# Designing a minibinder against an immunity protein 45 domain

The surface the binder covers is a patchwork of loops, strands and a short helix. One loop presents proline and aromatic rings, a neighbouring stretch mixes lysines with aliphatic side chains, and a tryptophan and a glutamate lie in and just beyond the helix. It belongs to an immunity protein 45 domain-containing protein from Alphaproteobacteria.

Target sequence: MPVRARPPVKRRLSEAARRRRFQSRVWRKLTDPAPEEIWRGAVFRFPARWPYEDTVDYLLTDQNGDFALVVATGYKAGIIKLVLPDEAYAPREGARAISRSWMISNWERWIYEECGARDVLVADGYPAPR

Starting binder, 73 residues: NREMEAKLEIIRSKLRAIAALSSSSEKWIKLHDLHREALRVVNANQESDEALELFDRVDQLFTDQQIALIESK

This is the structural model for those sequences.
């Protein structure tokens, strides 16, 4: 596919910062100030109620070009919970990411109604094992 | 529990109606809503194996719909 002229170079993470980002399991609230884009590999950790465990993780995956949440923990681990709708994608040109704003606004309606978005923690991913 | 049984029967009836639909997008929407409904019933009736079994059945059907959506693209 022919590519349009490349956009101006945006600020990029240094190699050291990239390594630190993926070596650290830093949990922040979904509602904390953060970049709009949530990238593939992100983990959403939230309190859950019966029949789920007290805490559940969903992993943001790329399923053949569609972003989907997969259950990462507990008795439902491994299932594809939800293919995210087109409205969930970050609107920024060229970004393959999920919109943080959409996730905050739609968590209860689309993802898990028994937990408010303010109780959801997000990490960039699980750290690489040593 | 008569109230729980009535709710479970409503869910079963909705599953039958969904099975009759030809539209994948309509099935998705209705299964999403039914999944939430089944989850509320099982949460309110934690001792009931019947409620859990029905929730797991609805959950599996919704999962199957997600897989079908991915495969259709």
């Amino acid at each position: 596919m022919p590519v349009r002229a490349r956009p101006p170079v945006k600020r990029r993470l240094s190699e050291a910062a990239r390594r630190r980002r993926f070596q650290s399991r830093v949990w922040r609230k979904l509602t904390d100030p953060a970049p709009e884009e949530i990238w593939r590999g992100a983990v959403f950790r939230f309190p859950a109620r019966w029949p789920y465990e007290d805490t559940v993780d969903y992993l943001l995956t790329d399923q053949n070009g569609d972003f989907a949440l997969v259950v990462a923990t507990g008795y439902k681990a491994g299932i594809i919970k939800l293919v995210l709708p087109d409205e969930a994608y970050a609107p920024r040109e060229g970004a393959r990411a999920i919109s943080r704003s959409w996730m905050i606004s739609n968590w209860e309606r689309w993802i898990y109604e028994e937990c408010g978005a303010r109780d959801v923690l997000v990490a960039d991913g699980y750290p690489a094992p040593r | 529990n008569r109230e729980m049984e009535a709710k479970l029967e409503i869910i079963r009836s909705k599953l039958r109606a969904i099975a009759a639909l030809s539209s994948s997008s309509e099935k998705w929407i209705k299964l999403h809503d039914l999944h939430r409904e089944a989850l509320r019933v099982v949460n309110a009736n934690q001792e009931s194996d019947e409620a859990l079994e029905l929730f797991d059945r609805v959950d599996q059907l919704f999962t199957d719909q997600q897989i079908a959506l991915i495969e259709s693209k």

Every structure and binding outcome here comes from a predictive model, not from measurement.

The binder engages the target mainly through its second and third helices. Helix 2 runs from the target's L82 and W110 past E113 to the target loop spanning R49 to Y52. Helix 3 leaves that same loop, crosses the target's K76 and K81, and continues along its I79, I80, L82 and V83.

Each mutant is made from the best design so far, the incumbent, and compared with it. Swaps always refer to binder residues.

## 1. R40V/F55M

Against the incumbent, here the starting design, R40V/F55M is predicted to make a far poorer binder. Binder R40, on helix 2, forms a salt bridge with target E113, while binder F55, on helix 3, rests on target P51 and Y52. Valine cannot pair with a carboxylate, and methionine lacks a flat ring to lay against other rings. The mutant has no reliable modelled pose, and either swap could be responsible.

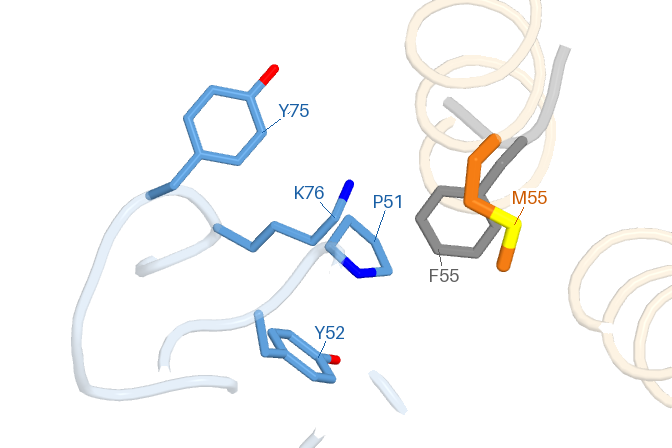
The F55M swap beside target P51, Y52, Y75 and K76, with the old side chain in gray, the new one in orange and target residues in blue. Throughout, dashed lines are the polar contacts of just the one model drawn; some don't hold up in repeat predictions, and the text doesn't count them.

## 2. V42G

Consider V42G, which lowers the predicted affinity. Binder V42, on helix 2, packs against target P51, whereas glycine only grazes target W50. Nearby, binder L39 loses target Y52 and Y112. New polar contacts form with target R109, but binder R36 also comes close to that like charge. Removing the valine probably loosens the hydrophobic cluster, and glycine also tends to destabilize helices.

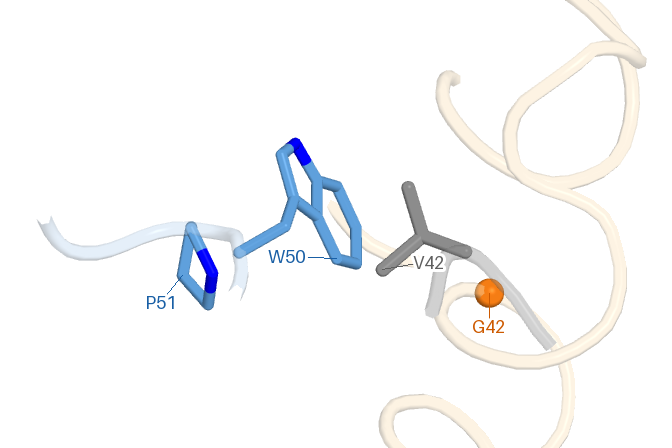
The V42G swap with target W50 and P51.

## 3. Q46P

In the model, Q46P strengthens binding. Position 46 lies in the loop between the binder's helices 2 and 3, and both glutamine and proline pack against target W50. The contacts therefore do not explain the gain, though proline may stiffen the loop or offer the tryptophan a better nonpolar face. The mutant becomes the incumbent, and P46 is carried forward.

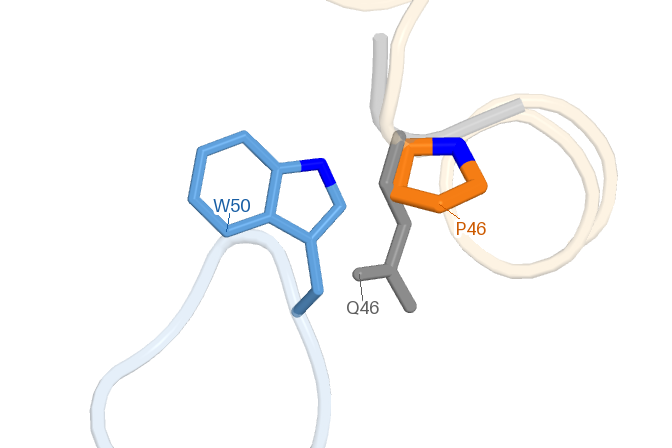
The Q46P swap next to target W50.

## 4. L39A/L69F

The interface of L39A/L69F is expected to be much worse than the incumbent's. Binder L39, on helix 2, reaches target P51, Y52 and Y112, and binder L69, late in helix 3, touches target V83. The model cannot place the mutant with confidence. Alanine would plausibly leave a hollow among the target's rings, but the bulky phenylalanine may contribute too.

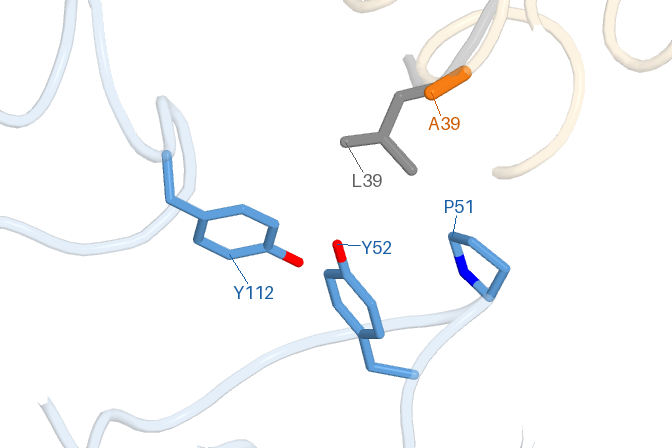
The L39A swap among target P51, Y52 and Y112.

## 5. L39E

If the binder acquires L39E, the predicted complex is far less stable. No dependable pose emerges, and here position 39 changes alone. A carboxylate replaces the leucine that fills the space among target P51, Y52 and Y112. Burying a charge costs its hydration, and the nearby target E113 and E114 may repel it as well.

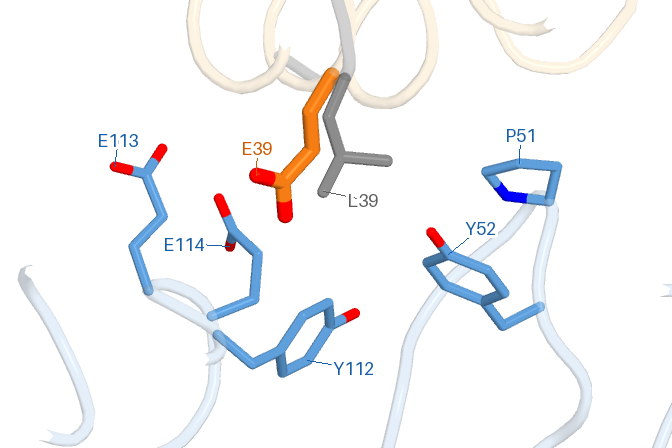
The L39E variant laid onto the earlier design's pose, with target P51, Y52, Y112, E113 and E114.

## 6. F55V

Compared with the incumbent, F55V is predicted to leave a much weaker binder. In the incumbent, binder F55 packs on target P51; with valine, the binder's position becomes uncertain. Aromatic faces stack well against proline rings, and a short, branched side chain probably cannot supply the same reach or surface.

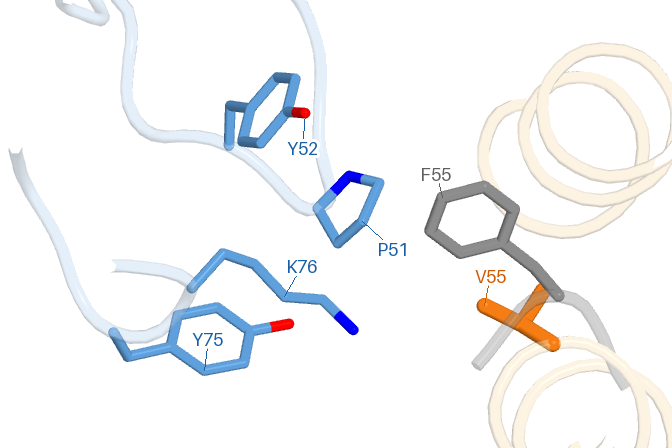
The F55V swap near target P51, Y52, Y75 and K76.

## 7. F62I

With F62I, the computed affinity falls sharply. Binder F62, on helix 3, lies against target L82, while isoleucine merely brushes target K81. The effect spreads: binder L39 leaves target P51, Y52 and Y112 for E114. Binder D59 and T63 gain hydrogen bonds, but these apparently do not compensate. The large ring may help hold the helices in the arrangement that seats L39.

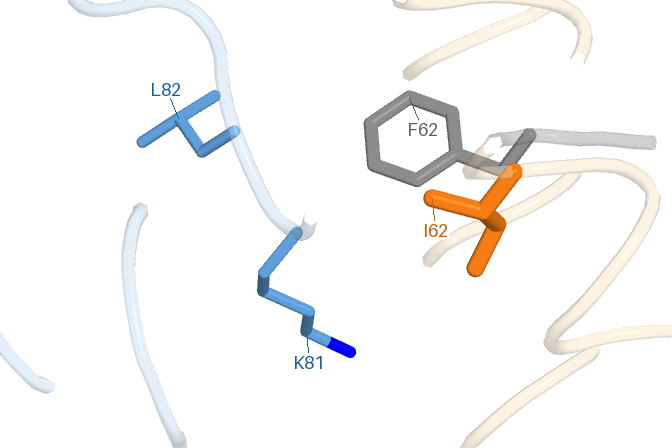
The F62I swap with target K81 and L82.

## 8. F55M/K73N

The model predicts that F55M/K73N greatly weakens binding. Methionine removes the ring that meets target P51, and asparagine removes the charge with which the binder's terminal K73 pairs with target D66. No credible pose remains. Every replacement of F55 so far accompanies a large predicted loss, which suggests that the ring matters, although methionine has not been tested alone.

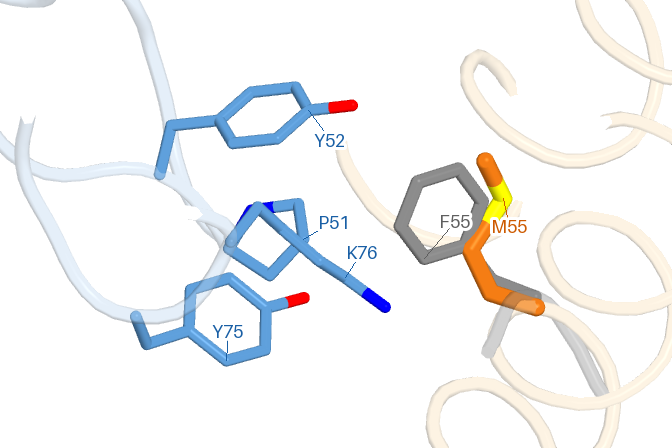
The F55M swap in the variant laid onto the earlier design's pose, with target P51, Y52, Y75 and K76.

## 9. D59L/L69I

For D59L/L69I, the modelled interface is worse than the incumbent's. Binder D59, on helix 3, forms salt bridges with target K76 and K81; leucine keeps only the packing against K76. Binder I69 has no steady contact where leucine touched target V83. Hydrogen bonds rearrange elsewhere, and binder L39 loses target Y52. The missing charge is a reasonable suspect, but the two swaps cannot be separated.

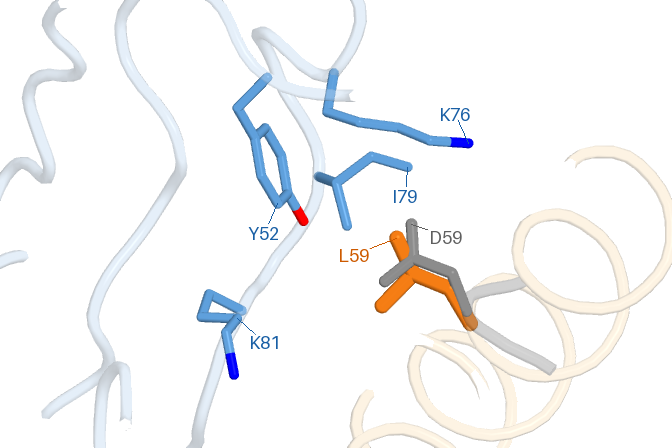
The D59L swap amid target Y52, K76, I79 and K81.

## 10. L39Q

Given L39Q, the complex is expected to be much less stable, and the model again finds no convincing pose. Glutamine is neutral and close to leucine in size, so charge alone cannot account for the trouble at this position. The likelier lesson is that target P51, Y52 and Y112 need a nonpolar partner, and accept neither an amide nor a carboxylate.

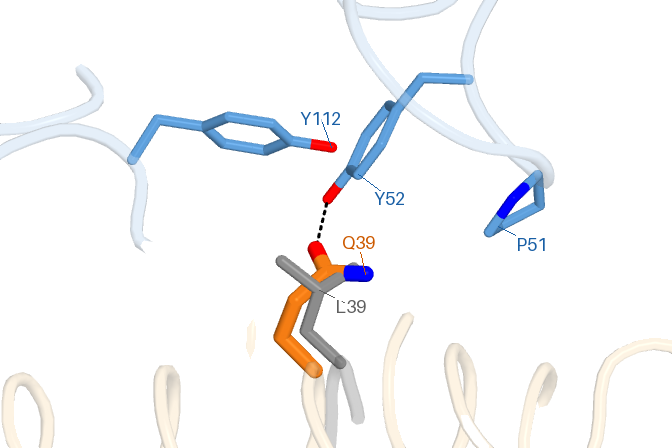
The L39Q swap facing target P51, Y52 and Y112.

## 11. Q66F

Relative to the incumbent, Q66F is predicted to give a far poorer binder. Binder Q66, on helix 3, packs on target L82 and hydrogen-bonds to the backbone of target V83. Phenylalanine touches the target's Q63, D66, A68, I80 and V83, but cannot make that bond. Meanwhile binder W28 loses target L82 and W110, and binder H32 loses its bond to the W110 backbone. The broader local contact seems to come at the cost of displacing helix 2.

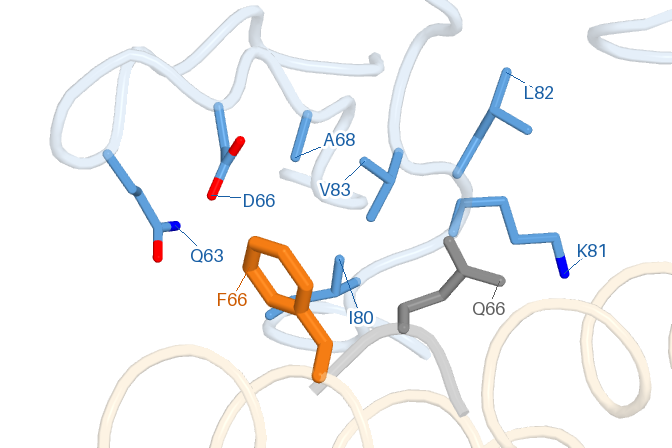
The Q66F swap with the target's Q63, D66, A68, I80, K81, L82 and V83.

## 12. D59K

Consider D59K, for which the predicted affinity drops steeply. An aspartate that pairs with target K76 and K81 becomes a third positive charge in their midst, and the binder no longer settles into a trustworthy pose. Repulsion is the natural inference. It fits the milder loss in mutant 9, where this charge is removed without being reversed.

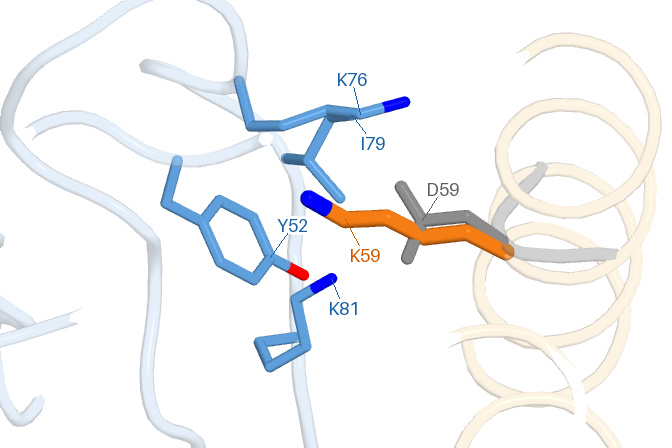
The D59K variant laid onto the earlier design's pose, with target Y52, K76, I79 and K81.

## 13. N43T/L69M

In the calculation, N43T/L69M strengthens binding greatly. Binder T43, late in helix 2, does what asparagine did, packing on target R49 and hydrogen-bonding to the backbone of target W50. Binder M69 gives up leucine's contact with target V83 and finds no steady partner.

Along helix 3, binder T63 and Q66 gain hydrogen bonds to the backbones of target I80 and K81, respectively, while binder I70 loses target I80. That helix may sit better, but the contacts do not clearly explain so large a gain, and neither swap can claim it alone. Both pass into the new incumbent.

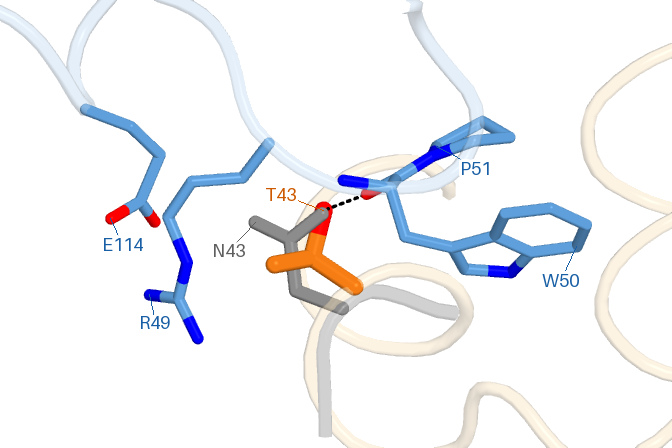
The N43T swap near target R49, W50, P51 and E114.

## 14. V42L

The predicted interface of V42L is far worse than the incumbent's. Leucine keeps valine's contact with target P51 and adds target W50. However, binder T43 loses both target R49 and its bond to the W50 backbone, and binder L39 loses target Y112. The longer side chain probably props this end of the helix away. Together with V42G, this suggests a space that suits valine's size.

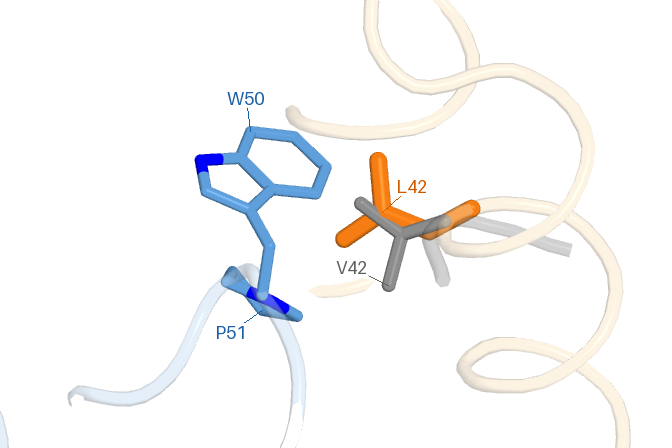
The V42L swap against target W50 and P51.

## 15. T63H

Once the binder acquires T63H, the modelled complex is more stable. Binder T63, on helix 3, packs on target I79 and hydrogen-bonds to the backbone of target I80. Histidine preserves both interactions and also packs on I80. Binder I67 now reaches that residue too, binder Q66 moves a backbone bond from target K81 to I80, and binder F55 regains target Y52. The imidazole appears to add surface while retaining polar bonding. H63 joins the incumbent.

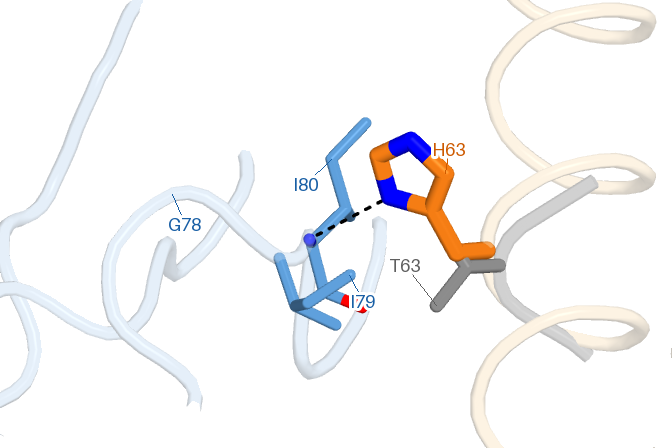
The T63H swap alongside target G78, I79 and I80.

## 16. H63Y

Against this incumbent, H63Y is predicted to make a much poorer binder. Tyrosine still packs on target I79 and I80, but the hydrogen bond to the I80 backbone disappears, and binder F55 loses target Y52. A ring alone is evidently not enough. Threonine and histidine can both reach that backbone with a polar group, whereas tyrosine's hydroxyl probably lies too far out.

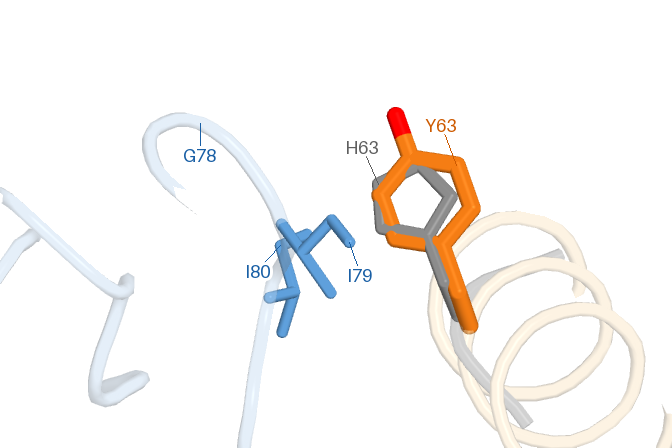
The H63Y swap alongside target G78, I79 and I80.

## 17. R40K

With R40K, the computed affinity is essentially unchanged. Lysine keeps the salt bridge to target E113, though it loses arginine's packing against that residue. A positive charge seems sufficient at this point on helix 2. With no gain on offer, the incumbent keeps R40.

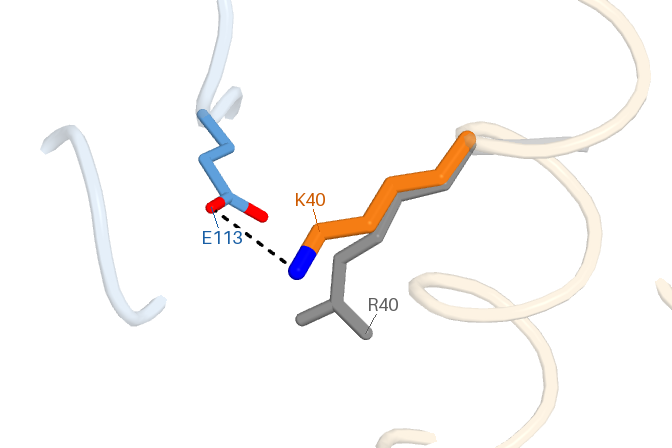
The R40K swap with target E113.

## 18. R36K

The model predicts that R36K leaves binding about the same. Binder R36, on helix 2, packs on target R109, hydrogen-bonds to its backbone and pairs with target E113. Lysine retains only the backbone bond, while binder H32 gains contact with target L82. The lost salt bridge may be dispensable because binder R40 also serves E113. The incumbent keeps R36.

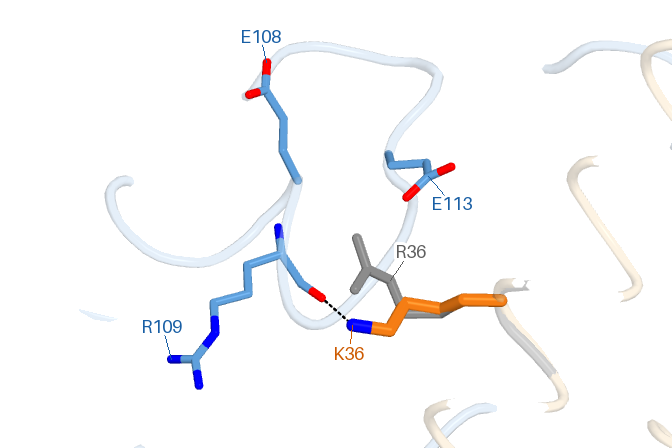
The R36K swap near target E108, R109 and E113.

## What this target wants from a binder

The best design is mutant 15, which carries N43T/Q46P/T63H/L69M. It has a confidently modelled interface and is predicted to bind far better than the starting design.

Final sequence: NREMEAKLEIIRSKLRAIAALSSSSEKWIKLHDLHREALRVVTANPESDEALELFDRVDQLFHDQQIAMIESK

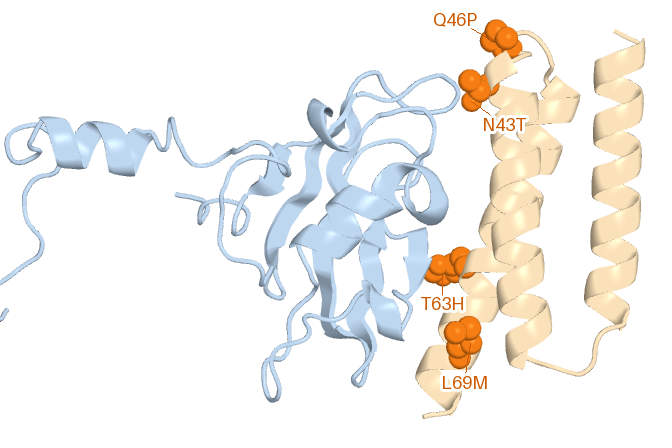
The whole final complex, with the target in pale blue, the binder in pale orange and side chains that differ from the start as orange spheres.

The predictions favor a closely fitted nonpolar cluster around target P51, Y52 and Y112: leucine at binder position 39, valine at 42 and phenylalanine at 55. They favor proline at binder position 46, against target W50, and retaining binder F62, whose role may be structural since it makes no direct contact in the final model. Binder T43 and M69 are supported only as a pair.

Along the target's I79 to V83 stretch, the predictions favor side chains that both pack and hydrogen-bond to backbone, namely histidine at binder position 63 and glutamine at 66. They favor an acid at binder position 59, facing target K76, and accept either arginine or lysine at 36 or 40, each tested singly. Binder W28 and H32 cover target W110, but neither is varied here.

The changes to avoid, according to these predictions, are polar groups at binder position 39, a smaller or larger residue at 42, loss of the rings at 55 and 62, a positive charge at 59, and large aromatics that forfeit the backbone hydrogen bonds at 63 and 66.